# A nanobody against Acinetobacter beta-1,6-N-acetylglucosaminyltransferase

The nanobody covered a largely hydrophobic surface of beta-1,6-N-acetylglucosaminyltransferase from Acinetobacter. Helices and strands supplied leucine, isoleucine and tyrosine side chains, beside a loop in which two aspartates led into a nonpolar stretch.

Target sequence: MNFIYGIMCHQLTNPLVYLVNELIKSPNSKILIHIGRKSDLDHIKKSLPSSSQIEFLTERVDVHWGGYTQIEATLKLLNYANQFDYSYFSLLSGDDIPLMPIENIDKYLLNSRSLAKVKNCLY

Starting nanobody: QVQLQESGGGLVQAGGSLRLSCAAAGRISDLKFMGWFRQAPGKEREFVGTMLLSSGETYYADSVKGRFIISRDNAKNTVYLQMNSLKPEDTAVYYCAANRFFYMRGGEPDYWGQGTQVTVSS

This is the structural model for those sequences.
Amino acid sequence: MNFIYGIMCHQLTNPLVYLVNELIKSPNSKILIHIGRKSDLDHIKKSLPSSSQIEFLTERVDVHWGGYTQIEATLKLLNYANQFDYSYFSLLSGDDIPLMPIENIDKYLLNSRSLAKVKNCLY
Amino acid sequence: QVQLQESGGGLVQAGGSLRLSCAAAGRISDLKFMGWFRQAPGKEREFVGTMLLSSGETYYADSVKGRFIISRDNAKNTVYLQMNSLKPEDTAVYYCAANRFFYMRGGEPDYWGQGTQVTVSS
């Protein structure tokens, strides 16, 4: 079962590296990364772990303008996610930090799913 | 909005114990976590520990693991930090914090308290 994490970022940061490394510890995680169009995609890819759980969107937006371009990038992540069978979608930024280990988040999400299917889109 | 009020700070000798309280008020039904950070003079604010409110499960920074215990009262709107075996390096302003999500947006919790001073003398 896939738990999809859509990440919007525009630069390589230590929090981004930490977040991606934490998320891939769970085999249930699928990480979709939208990198702003003006940013150096190849540099960021080299600094992140190599894993089949990670996919970078090729259709990228210049997330420079207020809320509209963020909405556009969010929609591209959601549209990309539709090709996977997933029970959970979480929208993250490259600066977001988990409050507990991904294993414990997984257990929480799996227990909630046994009660009902939930697609959760958090900005 | 959520308001967080800490209490229980003070002066304690090394090896001693102290219990901090944090009362939450306002729109608290959306909170998933309540926990603690601290900031020593001249240092960055650091994570101490947190509780997932739905289950009571706790997670701690390595520097306090085994010495600090987070608990809550039966009303579930107050959390405590029991600090045991205190060391001078535990001296800091302690902040209550609360969050509505499993992730801290931009590395910051959603809500902060005003802080309470803990001073551990040698």

All structures and effects on binding were predicted by computer, and none was measured. Numbering runs sequentially along each chain and follows no antibody scheme. Each variant carried a mutation in the nanobody and was compared with the reference, the best design up to that point.

## Phe33Trp

Phe33Trp caused a large predicted loss against the starting design. In CDR1, the phenylalanine had rested against target Leu99 and Met100. With tryptophan, the complex could not be modelled reliably. The larger ring may not have fitted, although there was no dependable structure to show a clash.

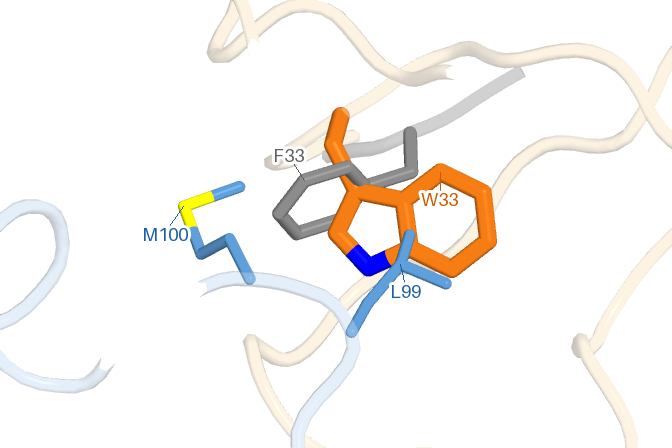
Phe33Trp is shown with the old side chain in gray, the new one in orange, and target Leu99 and Met100 in blue. Here and below, any dashes link polar atoms that lie close in one sampled model; a bond that most other predictions lack is treated as absent in the text.

## Arg105Asp

The Arg105Asp variant scored far below the reference. This CDR3 arginine had formed a salt bridge with target Asp96, hydrogen-bonded to the backbone of Leu91 and lain against Tyr123. Aspartate instead put a negative charge near Asp96, probably turning attraction into repulsion.

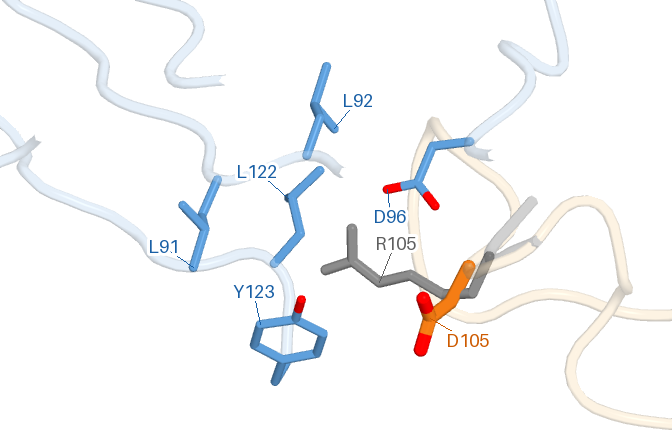
Arg105Asp is shown with target Leu91, Asp96 and Tyr123.

## Gly106Lys

Predicted binding was essentially unchanged by Gly106Lys, which was not kept. The backbone of this CDR3 glycine had hydrogen-bonded to target Asp96, whereas lysine lay against Asp95 and bonded to it backbone to backbone. Binder Arg105 gained contact with target Leu122, but binder Gly107 lost its own bond to Asp95. The gains and losses appeared to cancel.

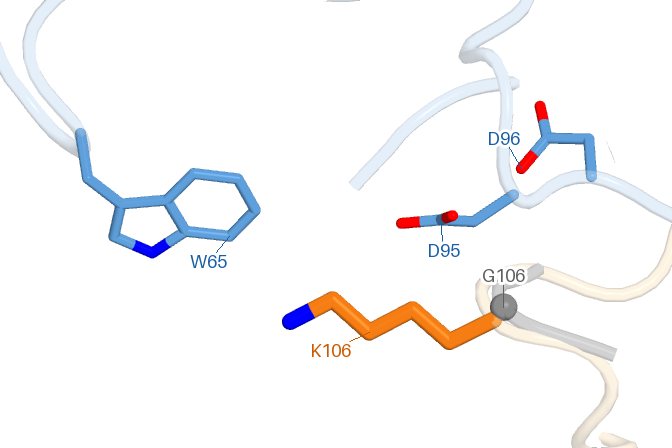
Gly106Lys is shown with target Trp65, Asp95 and Asp96.

## Met104Trp

Met104Trp sharply reduced predicted binding. In CDR3, the methionine had made a backbone hydrogen bond with target Ile97 while its side chain lay against Ile97 and Leu99. No reliable binding geometry emerged for tryptophan, whose rigid bulk may have prevented that close backbone approach.

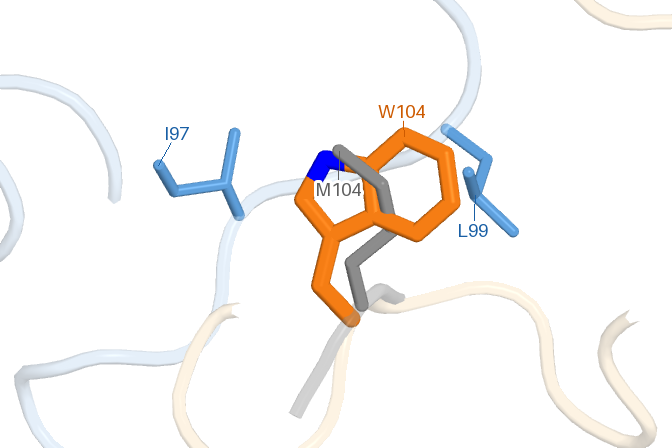
Met104Trp is shown beside target Ile97 and Leu99.

## Tyr103Ser

A large predicted loss followed Tyr103Ser. The CDR3 tyrosine had occupied a hydrophobic pocket lined by target Tyr5, Leu19, Leu23, Leu92, Ile97, Pro98 and Ile105. The serine variant could not be placed with confidence. A small polar side chain would presumably have left much of this pocket empty.

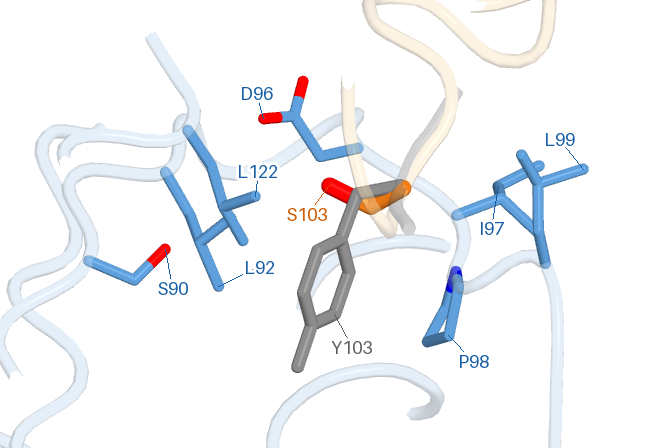
Tyr103Ser is shown with target residues including Leu92, Ile97 and Pro98.

## Tyr103His

Tyr103His also scored far below the reference. The tyrosine's pocket contacts gave way to an uncertain placement of the nanobody. Histidine is aromatic but smaller and more polar, so a ring alone was apparently insufficient in these nonpolar surroundings.

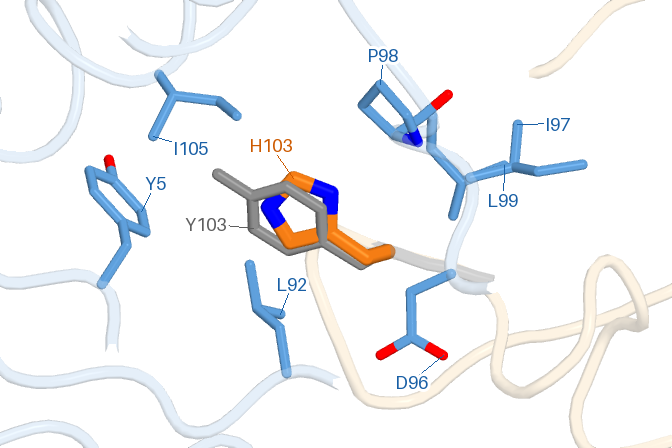
Tyr103His is shown with target Tyr5, Leu92, Pro98 and Ile105.

## Arg105Thr

With Arg105Thr, predicted binding was reduced. Threonine only grazed target Asp96, giving up the arginine's salt bridge and its contacts with Leu91 and Tyr123. The loss was smaller than with aspartate, consistent with removing an attraction without adding a repulsion.

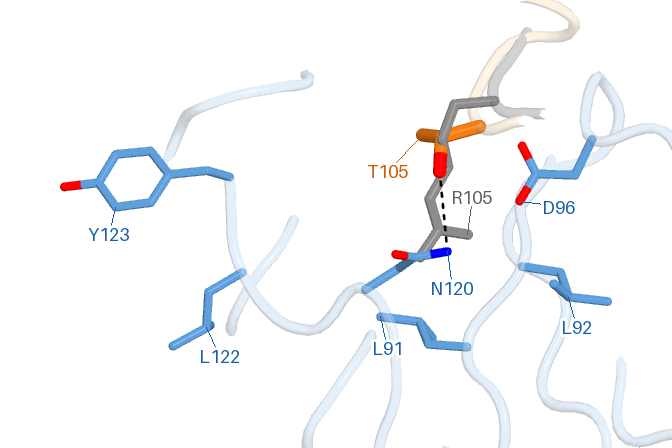
Arg105Thr is shown near target Leu91, Asp96 and Tyr123.

## Phe33Asp

Phe33Asp greatly reduced predicted binding. It removed the ring that had covered target Leu99 and Met100, and no trustworthy complex was obtained. Burying a carboxylate against those side chains would probably have cost it its water without offering a polar partner.

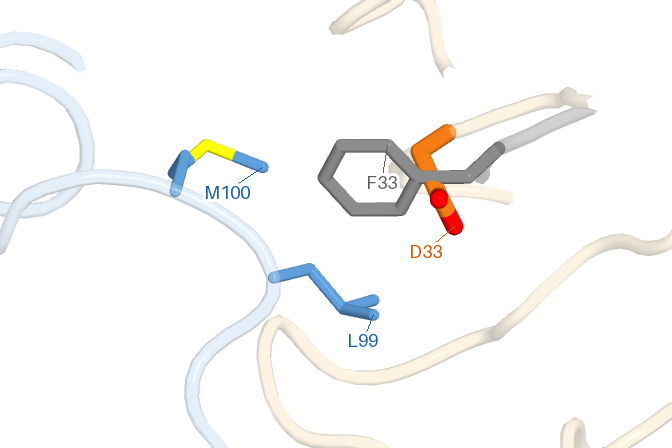
Phe33Asp is shown beside target Leu99 and Met100.

## Tyr103Met

Tyr103Met improved predicted binding, and this variant became the reference. Methionine kept the tyrosine's contacts with target Leu19, Leu92 and Pro98 and added Asp96, while giving up Tyr5, Leu23, Ile97 and Ile105. Elsewhere, binder Thr50 came against target Leu99.

Taken with serine and histidine, the result suggested that the pocket needed a sizeable hydrophobic group, though not necessarily a ring. The flexible methionine may have fitted more comfortably despite touching less of the lining.

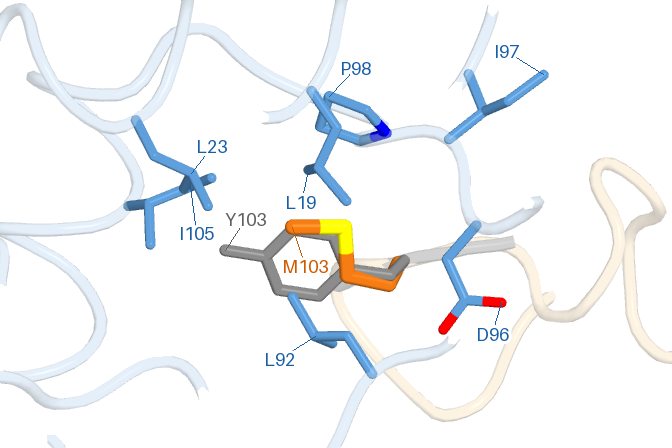
Tyr103Met is shown with target residues including Leu19, Leu92, Asp96 and Pro98.

## Leu52Ile

Leu52Ile brought a predicted gain over the Tyr103Met reference, and both mutations were carried forward. In that reference, the CDR2 leucine had contacted target Tyr108, while isoleucine reached Met100 as well. Its branching nearer the backbone may have suited the space between them.

Other contacts shifted too. Binder Phe33, Glu57 and Phe101 gained contact with target Tyr108, Lys107 and Leu92, respectively, while binder Tyr59 left target Asn104 and binder Asn99 left target Leu99. Part of the gain may therefore have come from a wider settling of the interface.

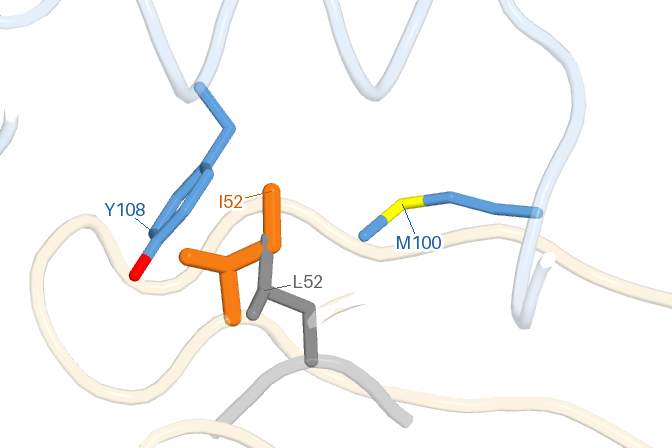
Leu52Ile is shown with target Met100 and Tyr108.

## Arg105Ile

Arg105Ile scored below the new reference. By this stage the arginine made only glancing contact with target Asp96, and isoleucine merely brushed Asp96 and Asn120. These contacts did not explain the loss. A longer-range benefit of positive charge near the acidic loop would fit the aspartate, threonine and isoleucine results alike.

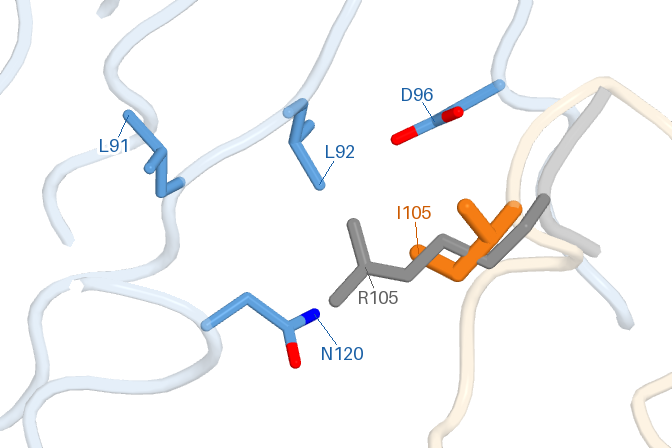
Arg105Ile is shown with target Leu91, Leu92, Asp96 and Asn120.

## Gly107Asp

Predicted binding fell steeply with Gly107Asp. The CDR3 glycine had shared a backbone hydrogen bond with target Asp95, whereas aspartate lost it and scarcely reached Ile97. Packing against target Ile97 passed from binder Met104 to Met103, and binder Asn99 regained target Leu99. The loop may have needed glycine's conformational freedom, or the new charge may have been repelled by the target's aspartates.

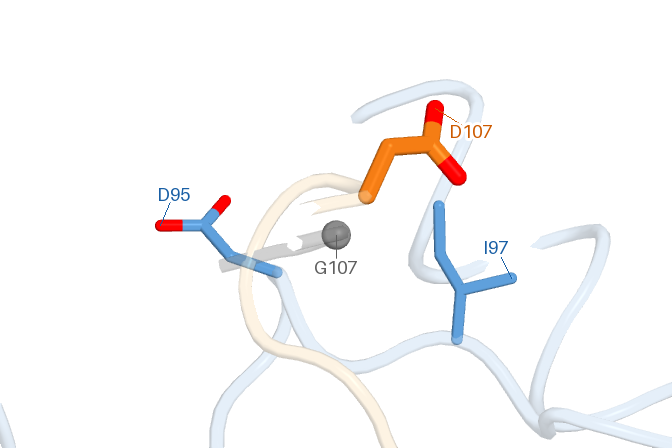
Gly107Asp is shown beside target Asp95 and Ile97.

## Gly106His

Gly106His scored about level with the reference and was not adopted. In place of the glycine's bond to target Asp96, histidine nestled against Asp95 and hydrogen-bonded to it, including backbone to backbone. Binder Met103 gained contact with target Asp96, while binder Phe102 lost target Tyr88. As with lysine, new local contacts brought no net predicted benefit.

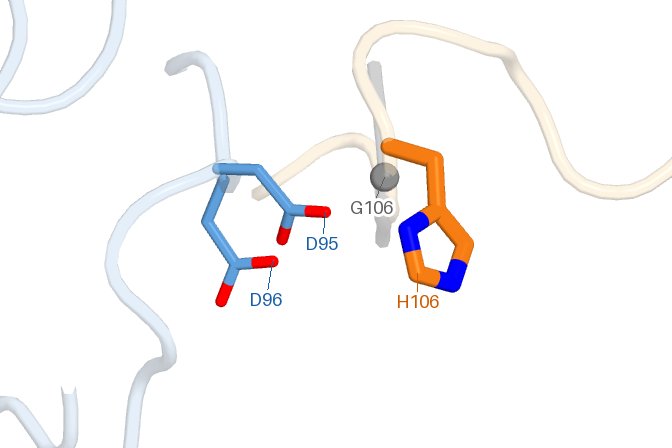
Gly106His is shown with target Asp95 and Asp96.

## Phe33Ser

Phe33Ser produced a large predicted loss. The phenylalanine in the reference spanned target Leu99, Met100 and Tyr108, and the serine variant yielded no dependable complex. Since larger, charged and small polar replacements had all scored far lower, both size and hydrophobicity seemed to matter here.

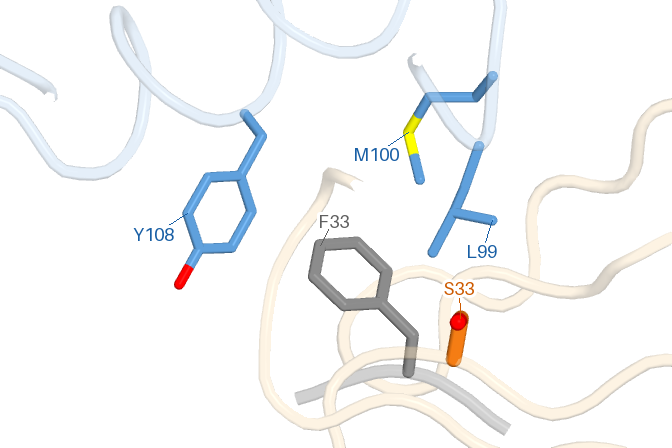
Phe33Ser is shown with target Leu99, Met100 and Tyr108.

## Tyr59Phe

Tyr59Phe reduced predicted binding. The CDR2 tyrosine had lain against target Met100 and Pro101. Phenylalanine kept Met100 but exchanged Pro101 for Asn104 and Lys107, and binder Ile52 lost its contact with target Met100. The hydroxyl may have helped position the ring, although no hydrogen bond from it to the target was seen.

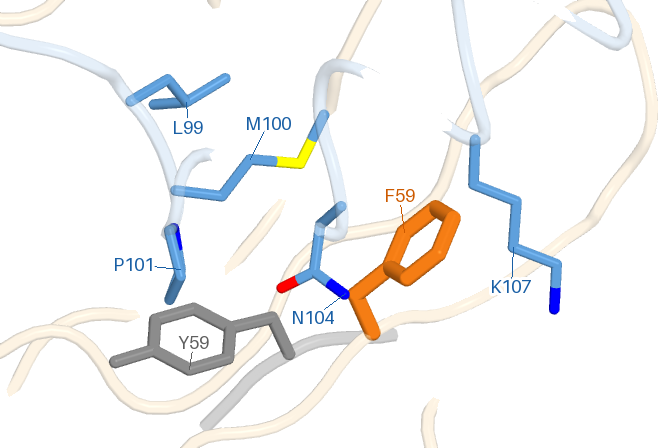
Tyr59Phe is shown with target Met100, Pro101, Asn104 and Lys107.

## Ser54Ala

The Ser54Ala variant scored below the reference. This CDR2 serine had only skimmed target Tyr108, and alanine made no consistent contact with the target. So small a difference in contacts did not account for the result.

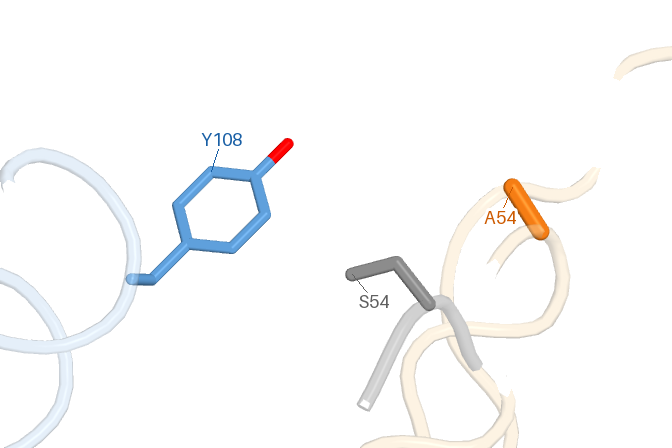
Ser54Ala is shown near target Tyr108.

## Tyr103Met + Leu52Ile

The best design overall was Tyr103Met + Leu52Ile, which scored far above the starting nanobody and had a confidently predicted interface.

Final sequence: QVQLQESGGGLVQAGGSLRLSCAAAGRISDLKFMGWFRQAPGKEREFVGTMILSSGETYYADSVKGRFIISRDNAKNTVYLQMNSLKPEDTAVYYCAANRFFMMRGGEPDYWGQGTQVTVSS

Its CDR3 ran along the target loop, with binder Phe102, Met104 and Gly107 hydrogen-bonded backbone to backbone with target Leu99, Ile97 and Asp95, respectively. The ring of binder Phe102 sat among target Tyr5, Tyr88, Ile105, Tyr108 and Leu109, and binder Glu57 formed a salt bridge with target Lys107.

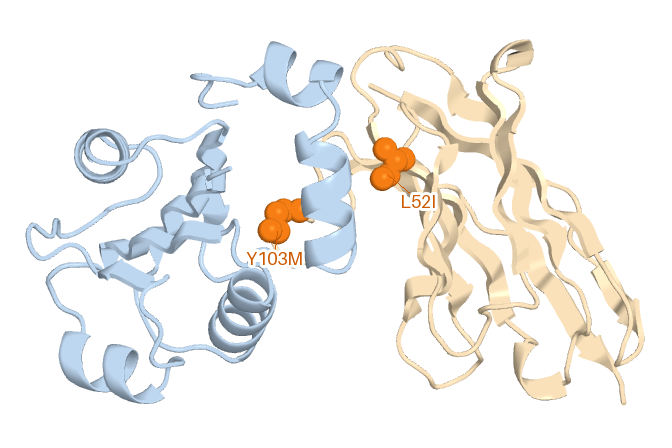
The whole final complex is shown with the target in pale blue, the binder in pale orange, and the side chains from Tyr103Met + Leu52Ile as orange spheres.

## What the target wanted from a binder

The predictions favored a CDR3 that paired with the backbone of the target loop, supported by hydrophobic side chains of fitting size. On the binder, that meant methionine at 103 for the pocket around target Leu19, Leu92 and Pro98, and methionine over tryptophan at 104. Binder Phe33, Ile52 and Tyr59 were preferred over the patch formed by target Leu99, Met100, Pro101 and Tyr108. Binder Phe102 and Glu57 looked important from their contacts, but neither was mutated.

Near the target's aspartates, the predictions favored arginine at binder position 105 and glycine at 107, while 106 accepted lysine or histidine without benefit. Serine was preferred to alanine at 54 for reasons that remained unclear. The changes most strongly disfavored were tryptophan at 33 or 104, serine at 33 or 103, histidine at 103, and aspartate at 33, 105 or 107.